Side-chain swaps in a nanobody directed at a SnoaL-like protein

The target was a SnoaL-like domain-containing protein from Flavobacteriaceae, and the sequence used may represent a single domain of it. The binding site combined a helical face, a few strand positions and several loops, including the segment at the C-terminal end. The binder was a nanobody (VHH) of 116 residues. Every structure and binding effect described here was computed, and none was measured.

Target sequence: MEDFKKIWNDWCESWTITNNTEREQELQKFIAEDFKYTDPLQAVNGRAQISDYIGQFQEQFPGTTFVPTKILSHHDRYLIKWDMLNEKNEVVDDGTSFALVEDNRLKDITGFFDVENYPNL

Starting nanobody: EVQLVESGGGLVQAGGSLRLSCAASGSAIIFSTAGWYRQAPGKQRVVVASIKPDGSTKYSNSVKGRFTISRDNAKNTVYLQMNSLKPEDTAVYYCWLKIVFGGEYWGQGTQVTVSS

Predicted complex (target, then binder):
Amino acid sequence: MEDFKKIWNDWCESWTITNNTEREQELQKFIAEDFKYTDPLQAVNGRAQISDYIGQFQEQFPGTTFVPTKILSHHDRYLIKWDMLNEKNEVVDDGTSFALVEDNRLKDITGFFDVENYPNL
Amino acid sequence: EVQLVESGGGLVQAGGSLRLSCAASGSAIIFSTAGWYRQAPGKQRVVVASIKPDGSTKYSNSVKGRFTISRDNAKNTVYLQMNSLKPEDTAVYYCWLKIVFGGEYWGQGTQVTVSS
Repeated sequence: MEDFKKIWNDWCESWTITNNTEREQELQKFIAEDFKYTDPLQAVNGRAQISDYIGQFQEQFPGTTFVPTKILSHHDRYLIKWDMLNEKNEVVDDGTSFALVEDNRLKDITGFFDVENYPNL
Repeated sequence: EVQLVESGGGLVQAGGSLRLSCAASGSAIIFSTAGWYRQAPGKQRVVVASIKPDGSTKYSNSVKGRFTISRDNAKNTVYLQMNSLKPEDTAVYYCWLKIVFGGEYWGQGTQVTVSS
């Protein structure tokens, strides 16, 4: 659990690194080479694609951070509840991630959050 | 702030086709539900099509089967393919985005005129 908490903190901090090359270099320390990331908005594979996606996110939501509020685990499977904070450190949303760890690296992250913004037709 | 720029409107004969484009600033499209609204002269602005972040689409009954909404995330652009156009499709067409965790944004509109 303590090793995962460090990995997850490093993962959350990677979402604040603005230089794409630096971000990819940090990610490679704790994510697998064949890392998969899926959320309601995108599905990407590998270190370069997730680094690019994070950069797009930062462009749209500058100063945004993610803070874990609860972690459950068993059999190298992790469920992380998190808050999304804006530039003013106000909670503006929340979600849940499922993570797989292999060889002490993040192998797969699947995020879940609401995307409820449709016009009724 | 997100800026939306529509293009592709114009004059076309009934039965013809047009493709509208909506380019968004930054990376806004991948974080958004997108849609097209239209406003005919003297009428209220109404939705004609929408596309969710997961790619699922919805259409008004008046355009279903004739119009197709799509998105190109790499180009940060939303499209409306309009086929089998009718004079009653004549309107100003507006691009609309609703950003996940954020507000909504409108384009300036592009005129579509369908002559009989």

Residues are numbered sequentially along each chain, not by an antibody convention. In the starting model, the nanobody's CDR1 lay against the target's helical residues Tyr53 to Gln60, and CDR3 reached target Phe61, Met84, Asp93 and Phe113. CDR2 and the framework met the target's tail, from Tyr118 to Leu121, while all three CDRs touched target Leu41. Each trial applied one or more swaps to the current lead, the best design up to that point, and was judged against it.

1. The swap I30Y replaced binder Ile30, a CDR1 residue that rested on Tyr53 and Gln56 of the target's helix. It was predicted to impair binding and was not kept. The variant could not be placed on the target with confidence, so its contacts are unknown. A long, polar-tipped ring may suit this surface less well than a compact aliphatic side chain.

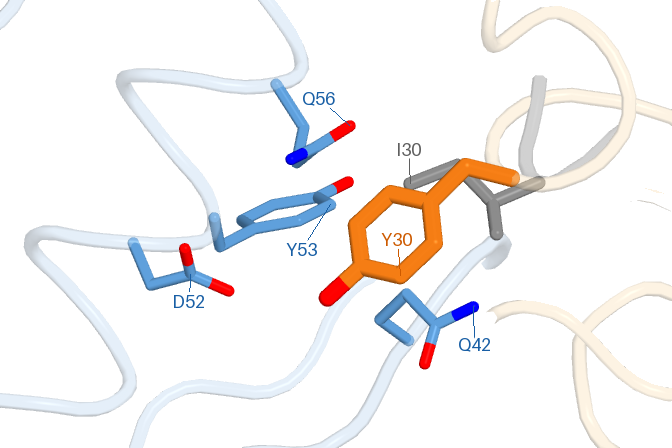
The I30Y swap beside target Gln42, Asp52, Tyr53 and Gln56, with the old side chain in gray, the new one in orange and target residues in blue, as in all the close-ups. Only one of the repeated predictions is pictured each time, with dashes for its possible hydrogen bonds; the text goes by what most predictions agree on, which may be fewer bonds.

2. Binder Phe31, also in CDR1, sat among target Leu41, Tyr53, Gln56, Phe57, Gln60 and Phe61. With F31L, the design was expected to be a much weaker binder, and the starting sequence remained the current lead. No reliable complex emerged. Leucine is hydrophobic too, which suggests that this aromatic-rich pocket needs the size or flat face of a ring as well.

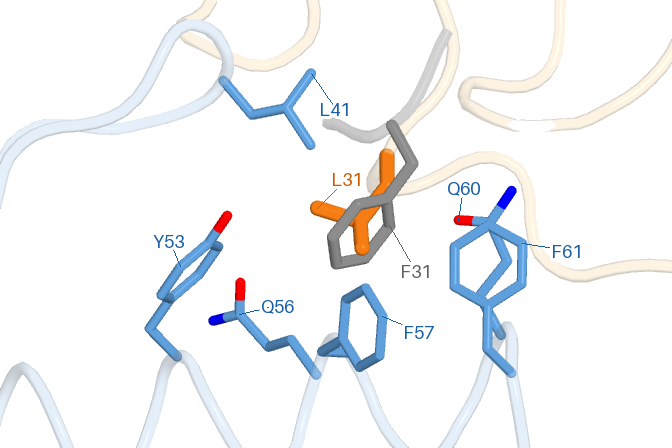
The F31L swap among target Leu41, Tyr53, Gln56, Phe57, Gln60 and Phe61.

3. In CDR2, P53L exchanged binder Pro53, which lay against target Leu41. The swap was predicted to impair binding severely and was dropped. The model did not settle on a dependable arrangement. Leucine may have been the wrong shape for the space beside Leu41, although there were no new contacts to test that idea against.

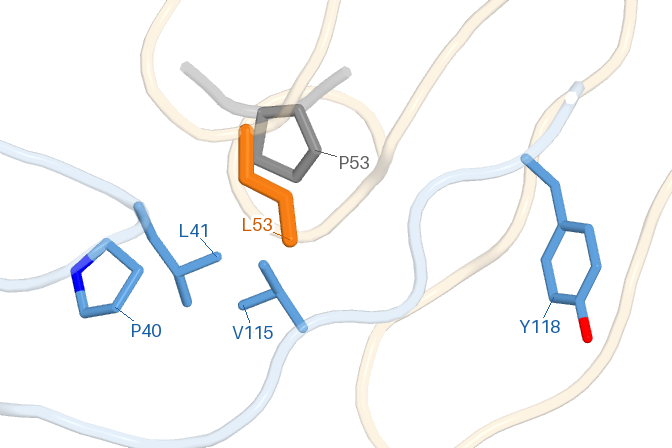
The P53L swap near target Pro40, Leu41, Val115 and Tyr118.

4. This trial combined S50P and P53R in CDR2 with K98N in CDR3. Binder Ser50 had only grazed target Leu121, Pro53 had touched target Leu41, and Lys98 had no consistent partner. A far weaker binder was expected, and the swaps were discarded. The position of the nanobody became uncertain. A proline at 50 could distort the backbone, and an arginine at 53 would bring charge to a hydrophobic surface, but no single swap can be blamed.

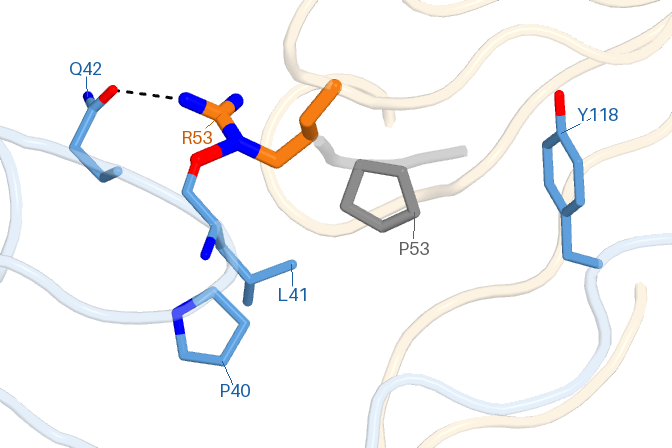
The P53R swap near target Pro40, Leu41, Gln42 and Tyr118.

5. Binder Ala28 in CDR1, which made only glancing contact with target Gln60, was changed by A28H. This was predicted to improve binding, and the variant became the current lead. His28 lay against target Gln56 and Glu59, hydrogen-bonded to Glu59 and formed a backbone hydrogen bond with Gln60. The gain probably came from a polar ring that could both cover this polar face of the helix and bond to it.

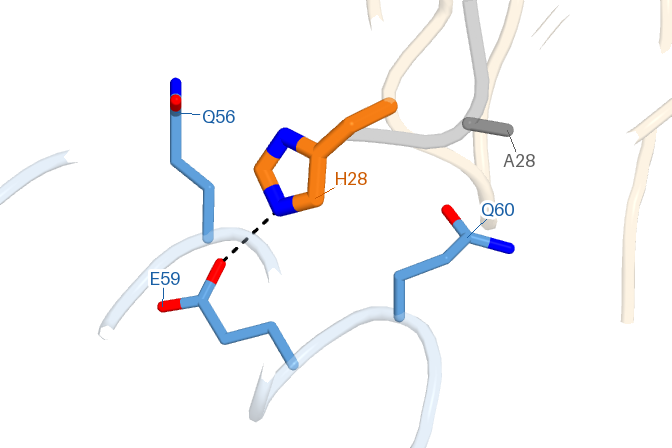
The A28H swap beside target Gln56, Glu59 and Gln60.

6. The swap Y59N altered binder Tyr59, a CDR2 residue that just brushed target Leu121. Predicted binding was essentially unchanged, and the current lead was retained. Asn59 had no lasting contact with the target. The position appeared too peripheral for the loss of its ring to matter.

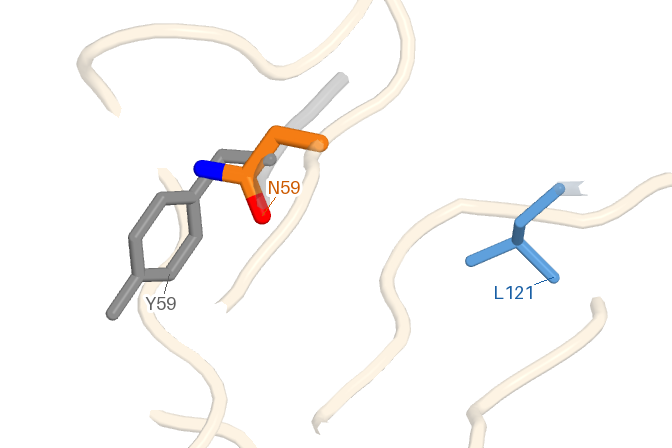
The Y59N swap near target Leu121.

7. With P53I, binder Pro53 and its contact with target Leu41 were tested again. The variant was expected to be a weaker binder and was set aside. Ile53 still touched Leu41, so the contacts alone did not explain the decline. Like leucine, isoleucine may have given up the backbone restraint of proline without gaining a new interaction in return.

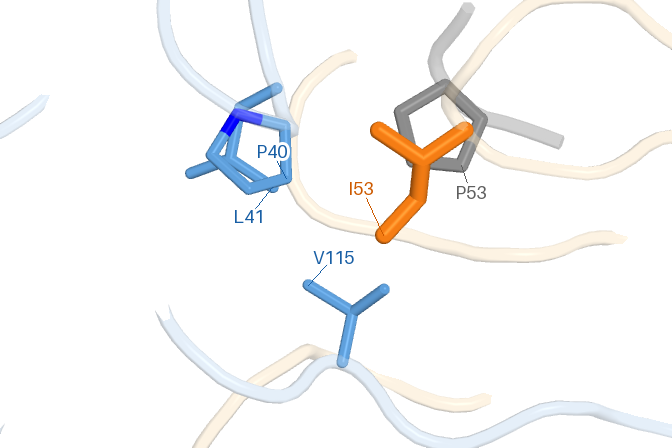
The P53I swap near target Pro40, Leu41 and Val115.

8. The swaps I30L in CDR1 and K98V and I99D in CDR3 were made together. In the current lead, binder Ile30 touched target Gln42, Tyr53 and Gln56, Lys98 now formed a salt bridge with target Glu116, and Ile99 rested on target Phe61. The combination was predicted to impair binding greatly and was rejected. Leu30 retained only Tyr53, Val98 met target Tyr118 instead of Glu116, and Asp99 stayed against Phe61. Elsewhere, binder Phe101 lost target Phe113, while binder Thr33 and Val100 gained Tyr118 and Phe61 respectively. Reduced packing, the lost salt bridge and a carboxylate against an aromatic ring could each have contributed.

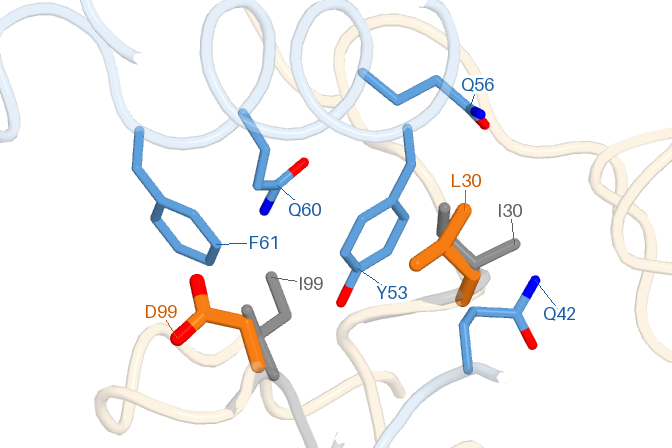
The I30L and I99D swaps with target Gln42, Tyr53, Gln56, Gln60 and Phe61.

9. The swap F101W enlarged binder Phe101, the CDR3 residue lodged against target Phe61, Met84, Asp93 and Phe113. The resulting design was expected to be a stronger binder and took over as the current lead. Trp101 kept those partners, reached target Leu41 and hydrogen-bonded to Asp93, although binder Val100 lost its own contact with Leu41. An indole seems well matched to a largely hydrophobic pocket containing an acid, since it offers both a broad ring and an NH donor.

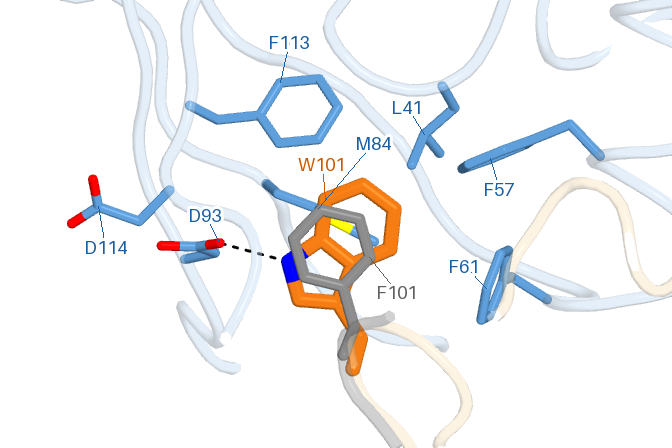
The F101W swap among target Leu41, Phe57, Phe61, Met84, Asp93, Phe113 and Asp114.

10. The charge of binder Lys98, which was paired with target Glu116, was reversed by K98E. The prediction was for impaired binding, so the lysine stayed. Glu98 lay against Glu116, bringing negative charges close together, and binder Val100 regained target Leu41. Replacing an attraction with a repulsion was the likely cause.

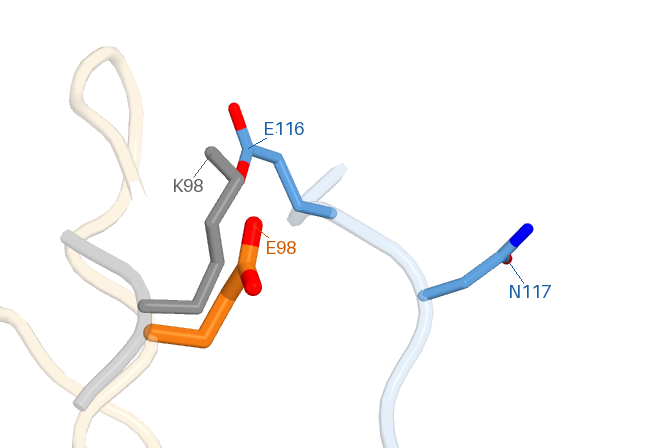
The K98E swap beside target Glu116 and Asn117.

11. The same CDR3 lysine, with its salt bridge to target Glu116, was replaced in K98P. This variant was expected to be a much weaker binder and was not pursued. It gave no trustworthy binding geometry. Besides removing the charge, proline lacks a backbone NH and may have bent the loop that presents binder Ile99, Val100 and Trp101.

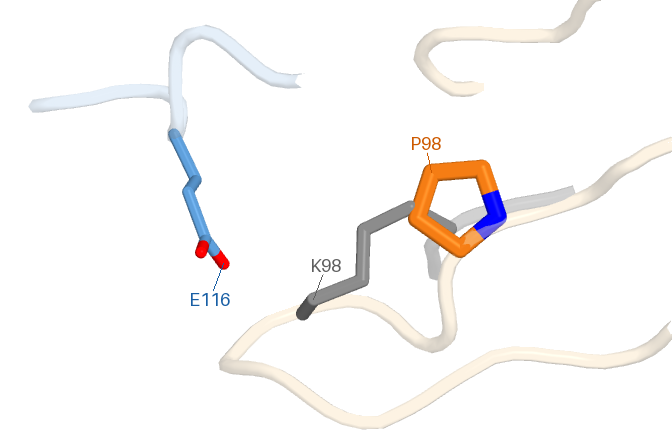
The K98P variant laid onto the earlier design's pose, with target Glu116 shown.

12. Binder Lys52 in CDR2 had no stable contact in the current lead when K52L was tried. The swap was predicted to leave binding about the same and was not adopted. Leu52 made only marginal contact with target Tyr118. In this setting, neither side chain seemed to engage the target enough to matter.

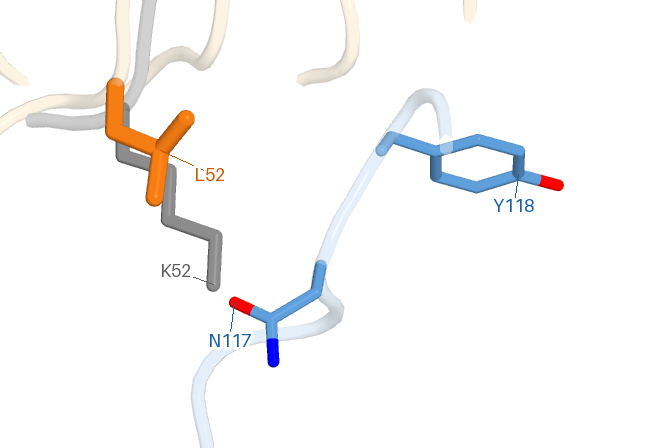
The K52L swap near target Asn117 and Tyr118.

13. Here T33I in CDR1 was combined with K52L and P53Y in CDR2. Binder Thr33 had grazed target Tyr118, Lys52 had no regular partner, and Pro53 had rested on target Leu41. Together the swaps were predicted to improve binding, and all three passed into the current lead. Ile33 met target Glu116, and Leu52 lay against target Asn117 and Tyr118. The binder's new Tyr53 spanned target Leu41 and Val115 and hydrogen-bonded to Glu116. In addition, binder Thr57 gained a backbone hydrogen bond with Tyr118, Lys58 gained contact with that residue, and Lys98 added packing against Glu116. The nanobody appeared to hold the target's tail more closely. Tyrosine may offer a reach and a polar tip that leucine and isoleucine lacked at position 53, but its effect was not isolated. Since K52L alone had been neutral, the gain presumably required at least one of the other swaps.

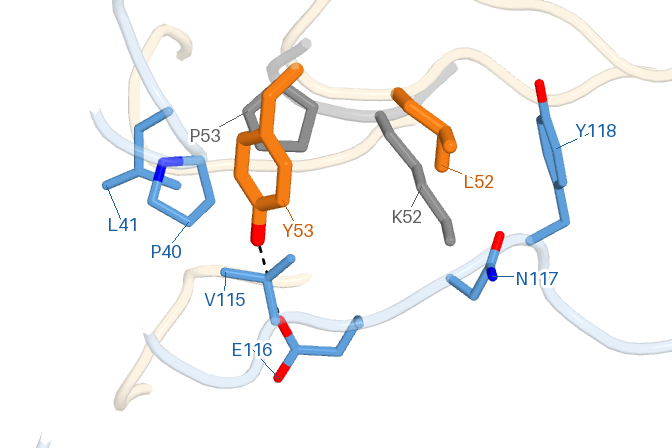
The P53Y and K52L swaps with target Pro40, Leu41, Val115, Glu116, Asn117 and Tyr118.

14. The swap F31G removed the side chain of binder Phe31, still surrounded by target Leu41, Tyr53, Gln56, Phe57, Gln60 and Phe61. Binding was predicted to be badly impaired, and the current lead stood. The complex could no longer be modelled convincingly. Glycine would leave the pocket empty and loosen CDR1, and the result agreed with F31L in pointing to this ring as an anchor.

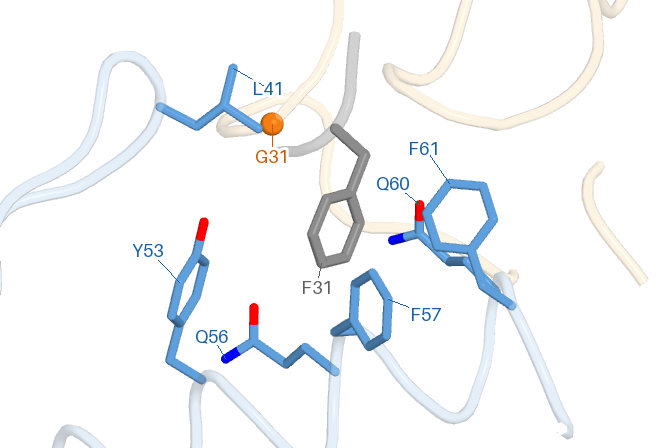
The F31G swap among target Leu41, Tyr53, Gln56, Phe57, Gln60 and Phe61.

15. This trial joined S27L in CDR1, T57M in CDR2 and K98R in CDR3. Binder Ser27 had hydrogen-bonded to target Gln60, Thr57 had made a backbone hydrogen bond with target Tyr118, and Lys98 had paired with target Glu116. The variant was expected to be a weaker binder and was not carried forward. Leu27 and Met57 only skimmed their former partners, whereas Arg98 preserved both the salt bridge and the packing. Binder Ser56 gained a hydrogen bond to Tyr118, and Leu52 lost target Asn117. The hydrogen bonds lost at 27 and 57 are a plausible cause, though the swaps were not tested separately.

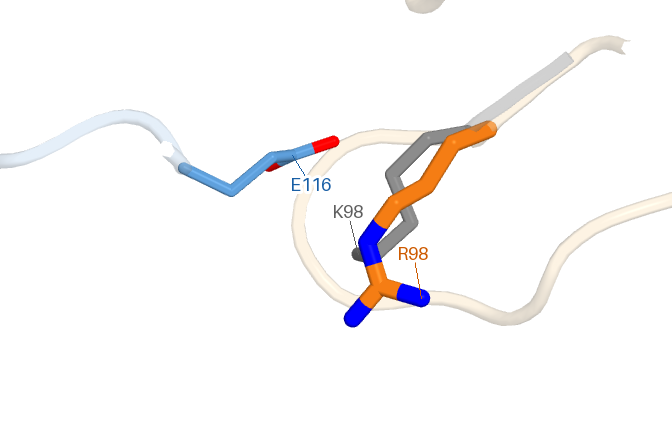
The K98R swap beside target Glu116.

16. Binder Lys58, lying along target Tyr118 and Leu121, was the CDR2 residue exchanged in K58Y. The swap was predicted to impair binding, leaving the current lead in place. Tyr58 touched target Asn120 instead. Binder Thr57 lost its backbone hydrogen bond with Tyr118, and Lys98 lost both its packing and its salt bridge with target Glu116. The rigid ring may have shifted the target's tail where the flexible lysine had accommodated it.

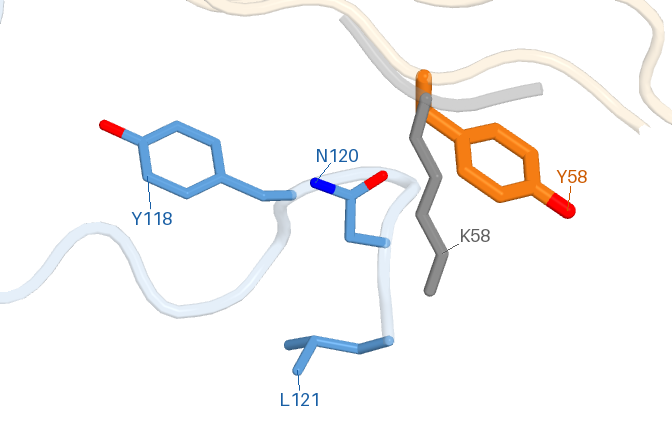
The K58Y swap near target Tyr118, Asn120 and Leu121.

17. The CDR1 swap F31L was paired with Y53H and T57K in CDR2. Binder Phe31 had filled the pocket between target Leu41 and the helix, binder Tyr53 had touched target Leu41 and Val115 and bonded to Glu116, and Thr57 had made its backbone bond with target Tyr118. The design was expected to be a far weaker binder and was abandoned. No credible placement on the target was found. F31L alone had caused a large predicted loss in the starting design and may have sufficed here, so little could be inferred about the other swaps.

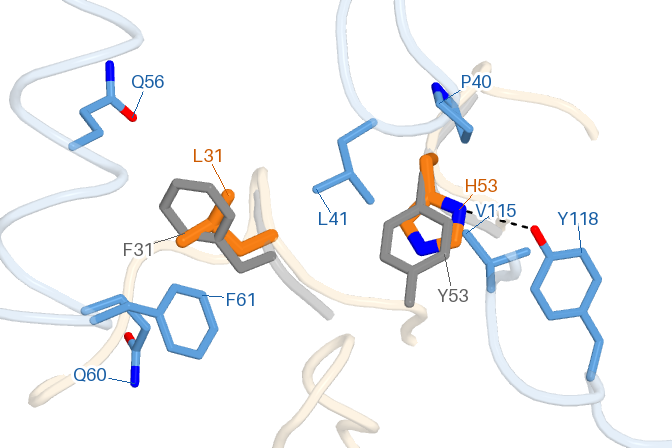
The F31L and Y53H swaps with target Pro40, Leu41, Gln56, Gln60, Phe61, Val115 and Tyr118.

The best design overall was that of trial 13, which carried A28H, T33I, K52L, P53Y and F101W. It was expected to be a much stronger binder than the starting nanobody, and its interface was modelled with confidence.

Final nanobody: EVQLVESGGGLVQAGGSLRLSCAASGSHIIFSIAGWYRQAPGKQRVVVASILYDGSTKYSNSVKGRFTISRDNAKNTVYLQMNSLKPEDTAVYYCWLKIVWGGEYWGQGTQVTVSS

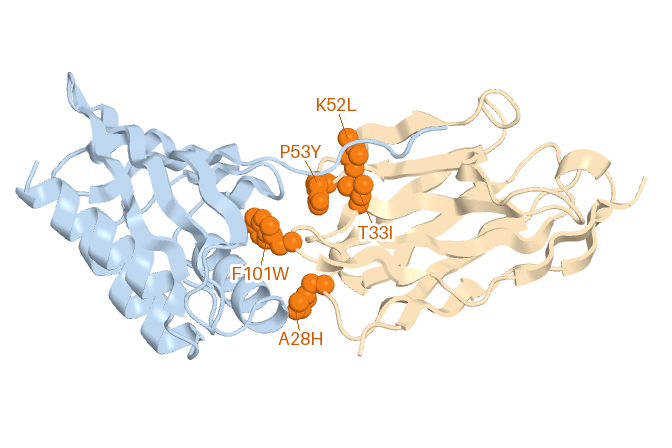
The whole final complex, with the target in pale blue, the binder in pale orange and the side chains that differ from the start as orange spheres.

Taken together, the predictions favored aromatic side chains in two largely hydrophobic pockets. Binder position 31 was best served by phenylalanine, set among target Leu41, Tyr53, Phe57 and Phe61. Position 101 preferred tryptophan, which covered target Met84 and Phe113 and bonded to Asp93. Along the helix, the models favored histidine at binder position 28 for target Glu59 and Gln60, with isoleucine at 30 and serine retained at 27. At the tail, they favored a positive charge at binder position 98 opposite target Glu116, lysine at 58 along Tyr118, and the set of Ile33, Leu52 and Tyr53, whose benefit was seen only in combination. Binder position 59 appeared to matter little.

The predictions argued against shrinking binder Phe31, placing an acid or proline at 98, putting leucine or isoleucine at 53, or introducing tyrosine at 30 or 58. On evidence from combined swaps alone, they also discouraged an acid at 99 against target Phe61 and hydrophobic replacements for Ser27 and Thr57. The added bulk that they favored was of the kind that both covered the target's surface and supplied a hydrogen bond to a nearby acid.